Engineer: The target is a HIRAN domain-containing protein from Sphingomonas: MGCNDFSLPAVGEVYDNEDGTSRQDELRLLVPGDVLALVREPDNPHDRMAVAIFTARGVRVGYLRRDRAVWVGSKIDRGYPINVIVERVKGAHLQGAKLGLVMRVNMDGEEPELDEQPVRRAAA

The starting nanobody is: QVQLVESGGGLVQPGRSLRLSCAASGYIFRRAIRAWYRQAPGKQRELVASITYNGRAYYADSVKGRFTISRDNGKNTVYLQMNSLKPEDTAVYYCNVISSPYWGQGTQVTVSS

Predicted complex (target, then binder):
Amino acid sequence: MGCNDFSLPAVGEVYDNEDGTSRQDELRLLVPGDVLALVREPDNPHDRMAVAIFTARGVRVGYLRRDRAVWVGSKIDRGYPINVIVERVKGAHLQGAKLGLVMRVNMDGEEPELDEQPVRRAAA
Amino acid sequence: QVQLVESGGGLVQPGRSLRLSCAASGYIFRRAIRAWYRQAPGKQRELVASITYNGRAYYADSVKGRFTISRDNGKNTVYLQMNSLKPEDTAVYYCNVISSPYWGQGTQVTVSS
Repeated sequence: MGCNDFSLPAVGEVYDNEDGTSRQDELRLLVPGDVLALVREPDNPHDRMAVAIFTARGVRVGYLRRDRAVWVGSKIDRGYPINVIVERVKGAHLQGAKLGLVMRVNMDGEEPELDEQPVRRAAA
Repeated sequence: QVQLVESGGGLVQPGRSLRLSCAASGYIFRRAIRAWYRQAPGKQRELVASITYNGRAYYADSVKGRFTISRDNGKNTVYLQMNSLKPEDTAVYYCNVISSPYWGQGTQVTVSS
């Protein structure tokens, strides 16, 4: 059981990236258990505390909410072993819905656990 | 903070194989997503393959089935096995961690008759 695990929703999933890649299109490819990376963006002109969320395909899909970004960003800067996976994609079962991302996070170097069990590996 | 050095490129005939290596010096977060990219002349750099800490690999459609990414957990090294090479695979190949803006010199792969 992942007692030190917690869930985090993303923000900004509805916007496209500056390079033209679609966050929404990338979210359609994610399944629970997929590994994500949290990346500090200190040069972000809108928020130097920003923490971006990237997939294994190298696509940004959103950000942490500001209050969480400050706290998590501090842990990243201090070298904490943070592991992040997809918990679920909100709206995935609804045709035409805007998708949201919920992550499962562990900051103690352990594999995050989903409520019942990890359900998916990488989509091909 | 970390330096990644690519090696293993060369000139080969179509249909042959090459194995690229990505050696890291300095600290890499153990759970970082490691990746290979390539850039052909006049084209944008593209992601070729990535691998997560638990061994899941992702591939661009143009290389799926021909290329294999792997990692050696004990040596902080990532490999790209490139089989059935085609002239279209000609590019400078780079390794990196996902989202890092820092690039090495890469290793040239040329596939030519």

Analyst: All structures and outcomes here are computed predictions, not laboratory measurements.

Engineer: Numbering each chain sequentially, the first binder edit is Arg56 to Leu in CDR2. The arginine forms a salt bridge with target Asp34. What happens?

Analyst: The variant comes out far behind the start, with no reliable placement on the target. Leucine cannot pair with a carboxylate, so the salt bridge probably helps anchor the binder.

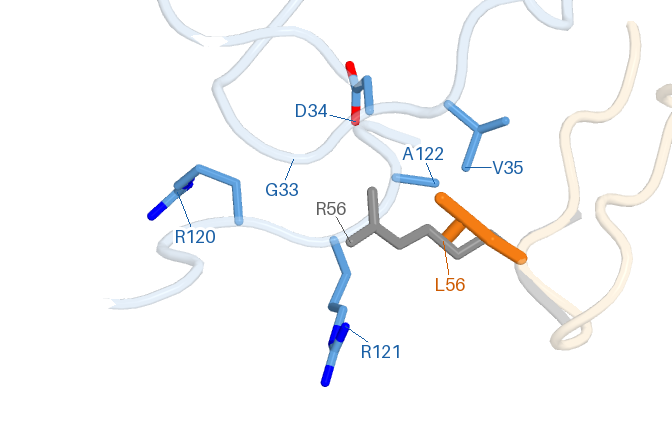
Arg56 to Leu is overlaid on the earlier pose near target Asp34, with the old side chain gray, the new orange and target residues blue. Each close-up shows one of several predicted models, with close polar atoms joined by dashes; only those that persist from model to model count as bonds in the text.

Engineer: What about Arg56 to Leu together with Tyr53 to Arg? That CDR2 tyrosine rests against target Val35 and hydrogen-bonds to Glu111.

Analyst: The pair is far inferior by the score, and its pose is uncertain. A positive charge near target Glu111 apparently cannot rescue the leucine edit.

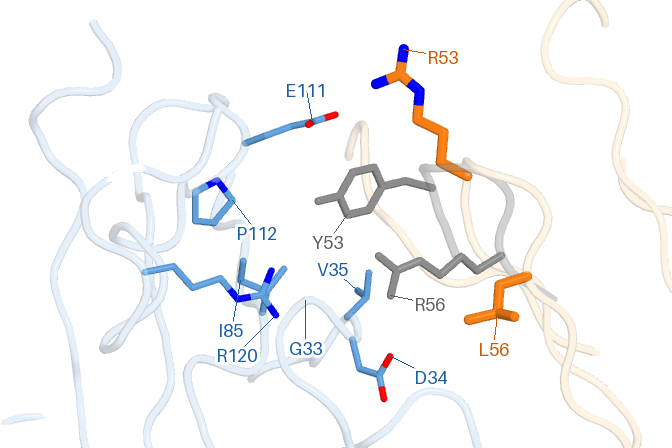
Arg56 to Leu and Tyr53 to Arg appear with target Asp34, Val35 and Glu111.

Engineer: Also in CDR2, Asn54 to Phe with Tyr58 to Gln? Asn54 grazes target Val35 and Glu111, while Tyr58 lies against target Ala56 and Arg57.

Analyst: These are expected to hurt greatly. No dependable pose emerges. Losing the ring against that target loop may matter, but neither edit is isolated.

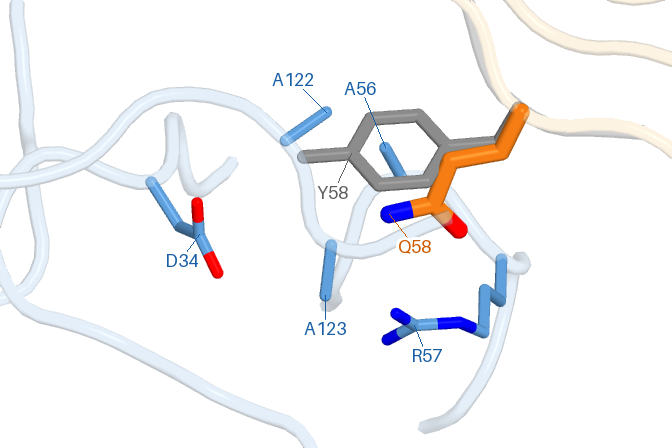
Tyr58 to Gln is overlaid on the earlier pose beside target Ala56 and Arg57.

Engineer: And Ile33 to Met with Ser50 to Tyr? Ile33 in CDR1 contacts target Val35 and Ala56, and Ser50 in CDR2 hydrogen-bonds to that alanine's backbone.

Analyst: This falls far behind in the prediction, so the start remains the running best. The binder's placement is unclear, though longer side chains might crowd target Ala56.

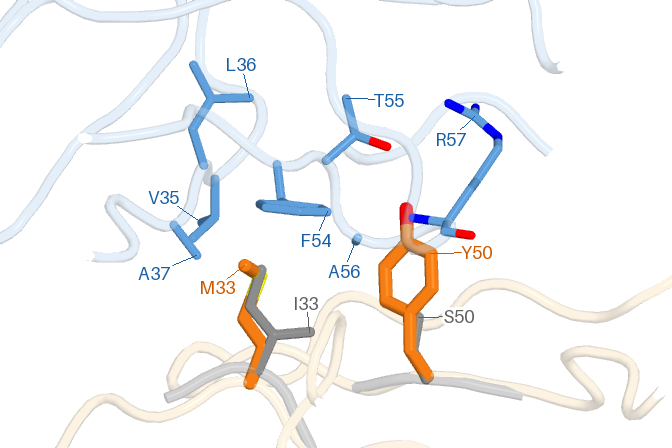
Ile33 to Met and Ser50 to Tyr are overlaid on the earlier pose near target Val35 and Ala56.

Engineer: In CDR3, Ser99 sits against target strand residues Val39 and Phe54. How does Ser99 to Gly fare?

Analyst: It comes out far ahead in the prediction and becomes the running best. Glycine only brushes those residues, while binder Ile98 gains contact with target Ala56. Dropping a hydroxyl from a hydrophobic patch, or freeing the backbone, may let the loop settle better.

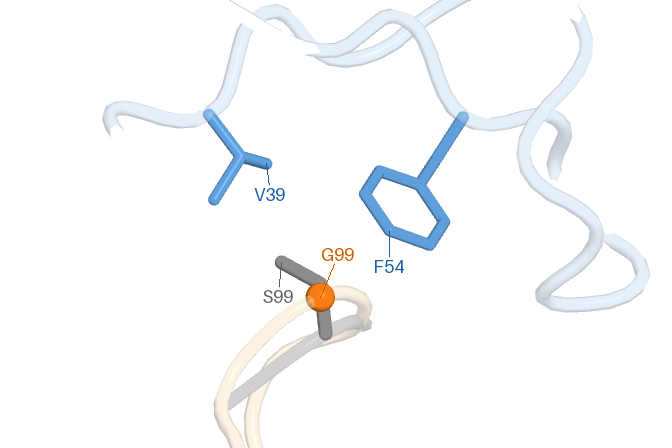
Ser99 to Gly appears with target Val39 and Phe54.

Engineer: With Gly99 in place, what about Tyr53 to Ser? The tyrosine now contacts target Val35, Asn83 and Glu111, hydrogen-bonding to the last.

Analyst: By the score it is greatly inferior. Serine just skims target Asn83, and binder Arg31 loses its bonds to target Asn83 and Gly109. Binder Asn54 and Arg56 find new hydrogen bonds, but these seemingly cannot replace the ring's reach and packing.

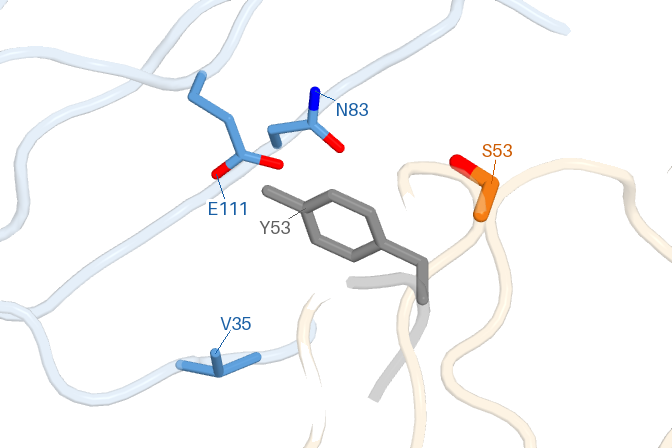
Tyr53 to Ser is shown beside target Val35, Asn83 and Glu111.

Engineer: Next, Arg31 to Leu with Asn54 to Trp? Arg31 in CDR1 touches target Pro81 and hydrogen-bonds to Asn83 and the Gly109 backbone. Binder Asn54 hardly reaches the target.

Analyst: Together they are expected to hurt badly. Leucine keeps contact with target Asn83, and tryptophan covers target Val35, Ile85 and Glu111. Binder Tyr53 loses its packing against that glutamate, so the rings may compete, although either edit could be responsible.

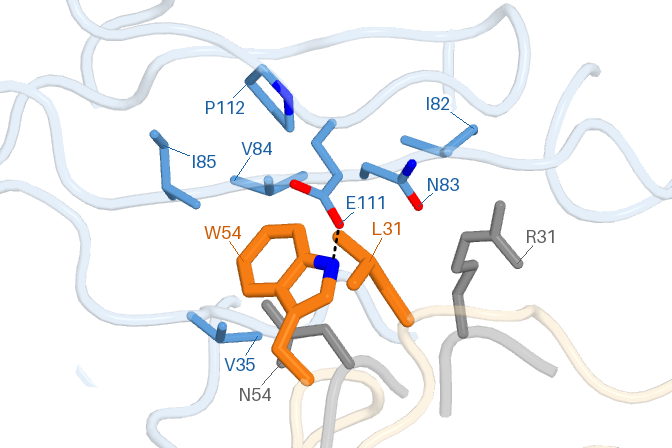
Arg31 to Leu and Asn54 to Trp appear with target Val35, Asn83, Ile85 and Glu111.

Engineer: What does Ser50 to Gly do, at the serine bonded to target Ala56?

Analyst: It puts the variant far behind in the prediction. Glycine makes no lasting contact, the binder shifts, and its Arg31 trades target Asn83 and Gly109 for Gly79. The serine's bond plausibly keeps the surfaces aligned.

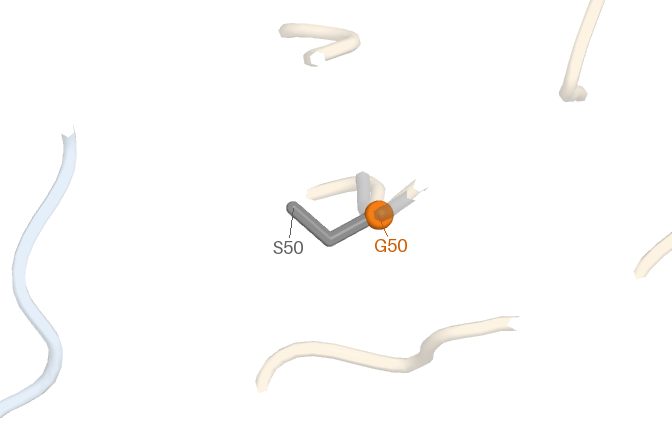
Ser50 to Gly is shown with the old binder overlaid on the new pose.

Engineer: And Tyr53 to Gly, at the ring spanning target Val35, Asn83 and Glu111?

Analyst: That is far inferior by the score. Glycine holds no contact, and the pose moves, bringing binder Arg30 into a salt bridge with target Glu111. The ring likely helps set the binder's orientation.

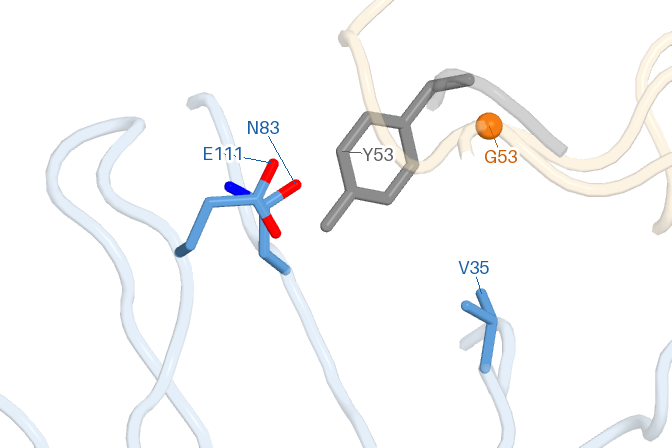
Tyr53 to Gly appears with target Val35, Asn83 and Glu111.

Engineer: Phe29 in CDR1 leans on target Tyr80. How about Phe29 to Asn?

Analyst: It is superior by the score and joins Gly99 in the running best. Asparagine scarcely touches target Tyr80, so the contacts do not explain the gain.

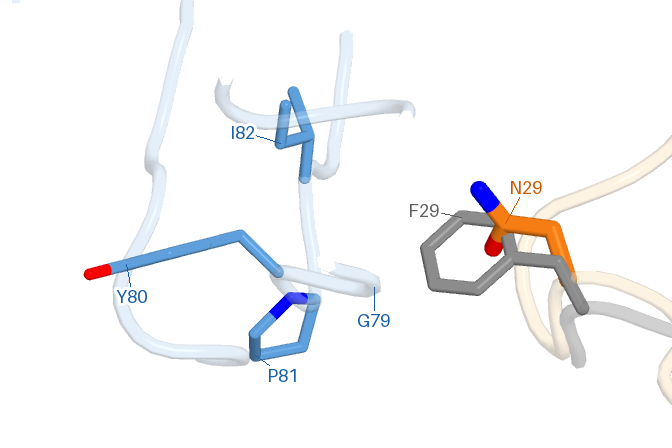
Phe29 to Asn is shown near target Tyr80, Pro81 and Ile82.

Engineer: Then Tyr58 to Glu with Ile98 to Asn? Tyr58 contacts target Arg57, and Ile98 in CDR3 nestles against target Phe54, Ala56 and Gly58.

Analyst: The pair comes out far behind, with no trustworthy predicted pose. Glutamate could in principle pair with the arginine, but both edits give up nonpolar surface around one target loop, which may cost more.

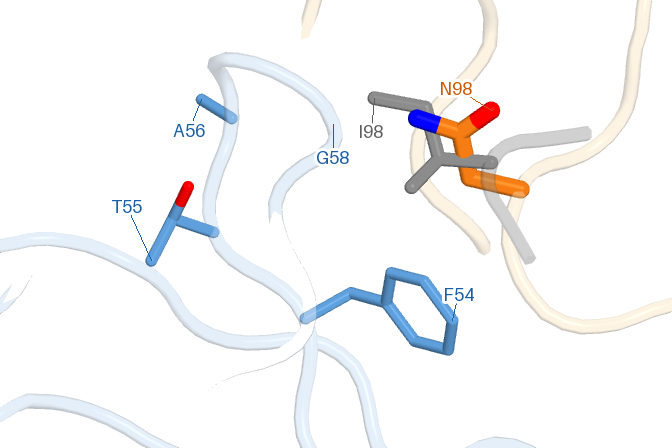
Ile98 to Asn is overlaid on the earlier pose beside target Phe54, Ala56 and Gly58.

Engineer: Ile33 now contacts target Ala37 and Ala56. What of Ile33 to Val?

Analyst: It is expected to hurt greatly. Valine merely grazes target Val35, and other contacts go, including binder Tyr102's hydrogen bond to target Asp43. Isoleucine's extra carbon seems needed to reach the small alanines.

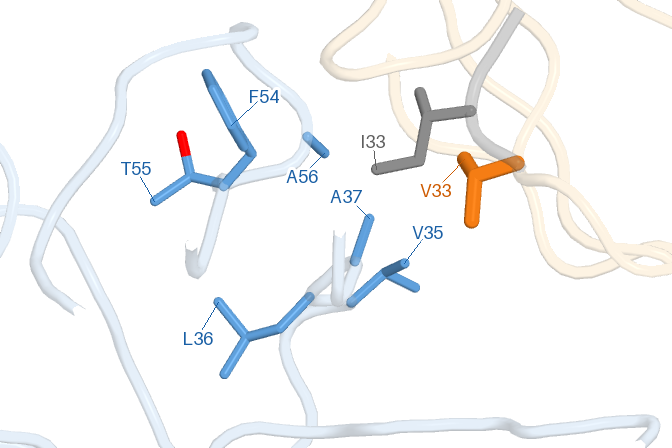
Ile33 to Val appears with target Val35, Ala37 and Ala56.

Engineer: How about Arg31 to Ala with Thr52 to Val? Arg31 lies along target Pro81, Ile82 and Asn83, bonding to Asn83 and Gly109. Thr52 in CDR2 touches target Val35.

Analyst: This comes out ahead in the prediction, and both edits enter the running best. Ala31 keeps target Pro81, and Val52 keeps target Val35. Binder Tyr27 and Asn29 gain hydrogen bonds to the backbone of target Gly79 and Tyr80, respectively. Alanine may let CDR1 approach, and valine may better suit its nonpolar partner, but their contributions cannot be separated.

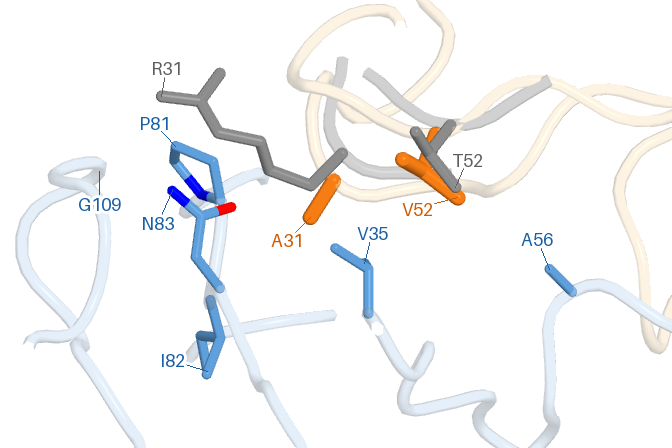
Arg31 to Ala and Thr52 to Val are shown with target Val35, Pro81 and Asn83.

Engineer: From there, Ser50 to Tyr alone? The serine still bonds to target Ala56.

Analyst: The variant is inferior by the score. Tyrosine presses against target Val35 and Ala56, but the pose shifts and both new CDR1 bonds disappear. As with glycine, losing the small, well-placed hydrogen-bonding group is a likely cause.

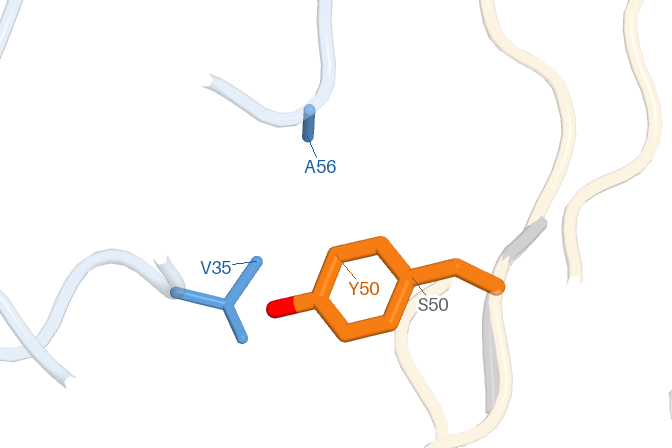
Ser50 to Tyr appears near target Val35 and Ala56, with the old binder overlaid on the new pose.

Engineer: And Tyr53 to Asn, where the tyrosine still meets target Val35, Asn83 and Glu111?

Analyst: It falls behind in the prediction. Asparagine hydrogen-bonds to target Asn83 but appears too short to span the other two.

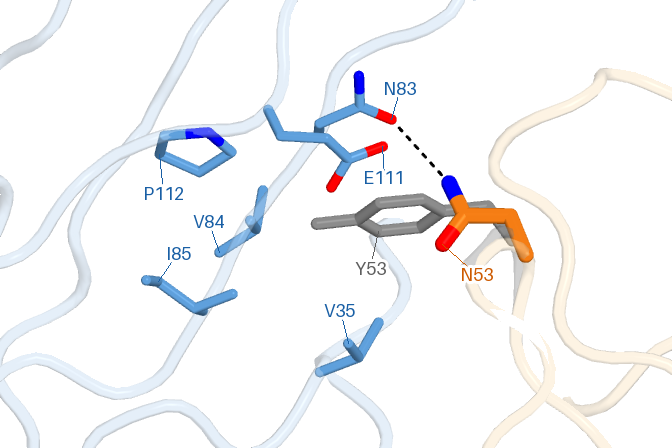
Tyr53 to Asn is shown with target Val35, Asn83 and Glu111.

Engineer: What about Asn29 to Asp with Ile33 to Val? Asn29 bonds to the backbone of target Tyr80, and Ile33 contacts target Ala37 and Ala56.

Analyst: They are expected to hurt a great deal. Aspartate makes no stable contact, valine hardly reaches the alanines, and binder Tyr27 loses its bond. Valine was already costly alone, so aspartate's share is unclear.

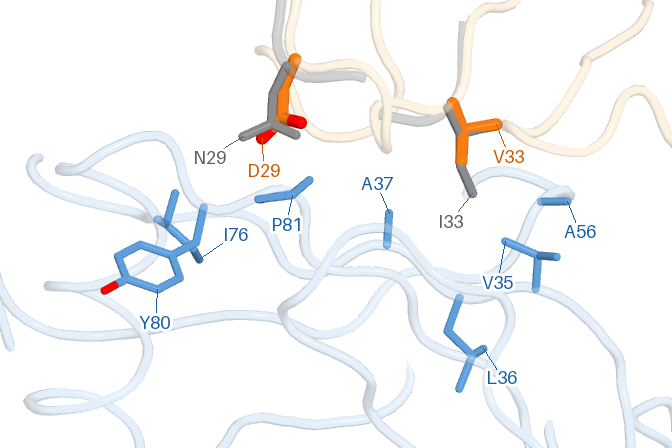
Asn29 to Asp and Ile33 to Val appear with target Ala37, Ala56 and Tyr80.

Engineer: Which design is best overall?

Analyst: The one carrying Phe29 to Asn, Arg31 to Ala, Thr52 to Val and Ser99 to Gly. It is far superior to the start by the score, with a confidently predicted interface: QVQLVESGGGLVQPGRSLRLSCAASGYINRAAIRAWYRQAPGKQRELVASIVYNGRAYYADSVKGRFTISRDNGKNTVYLQMNSLKPEDTAVYYCNVIGSPYWGQGTQVTVSS

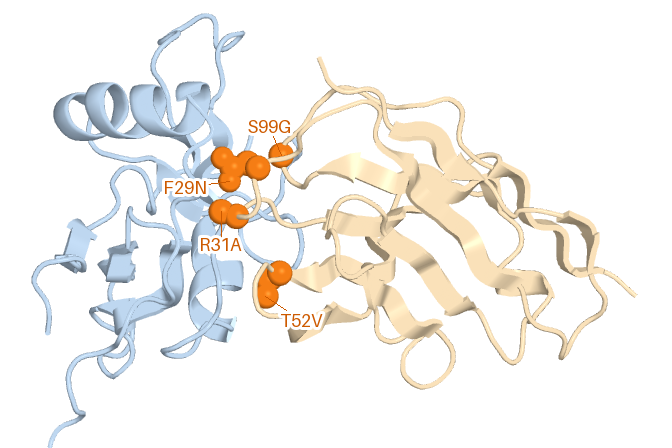
The final complex shows the target in pale blue, the binder in pale orange and the changed side chains as orange spheres.

Engineer: So what does this target want from a binder?

Analyst: The predictions favor close packing around target Val35, Ala37, Phe54 and Ala56, supplied by binder Ile33, Val52, Tyr58 and Ile98. In CDR2 they favor a small hydroxyl at 50 for the target backbone, tyrosine at 53 to reach target Glu111, and arginine at 56, although its salt bridge is not evident in the final interface. Smaller residues suit other binder sites: glycine at 99, asparagine at 29 and, alongside Val52, alanine at 31.

They disfavor shortening Ile33 or Tyr53, and either removing or enlarging Ser50's side chain. Bulky rings at 54 and polar replacements at 58 or 98 also look unfavorable, though that evidence comes only from paired edits.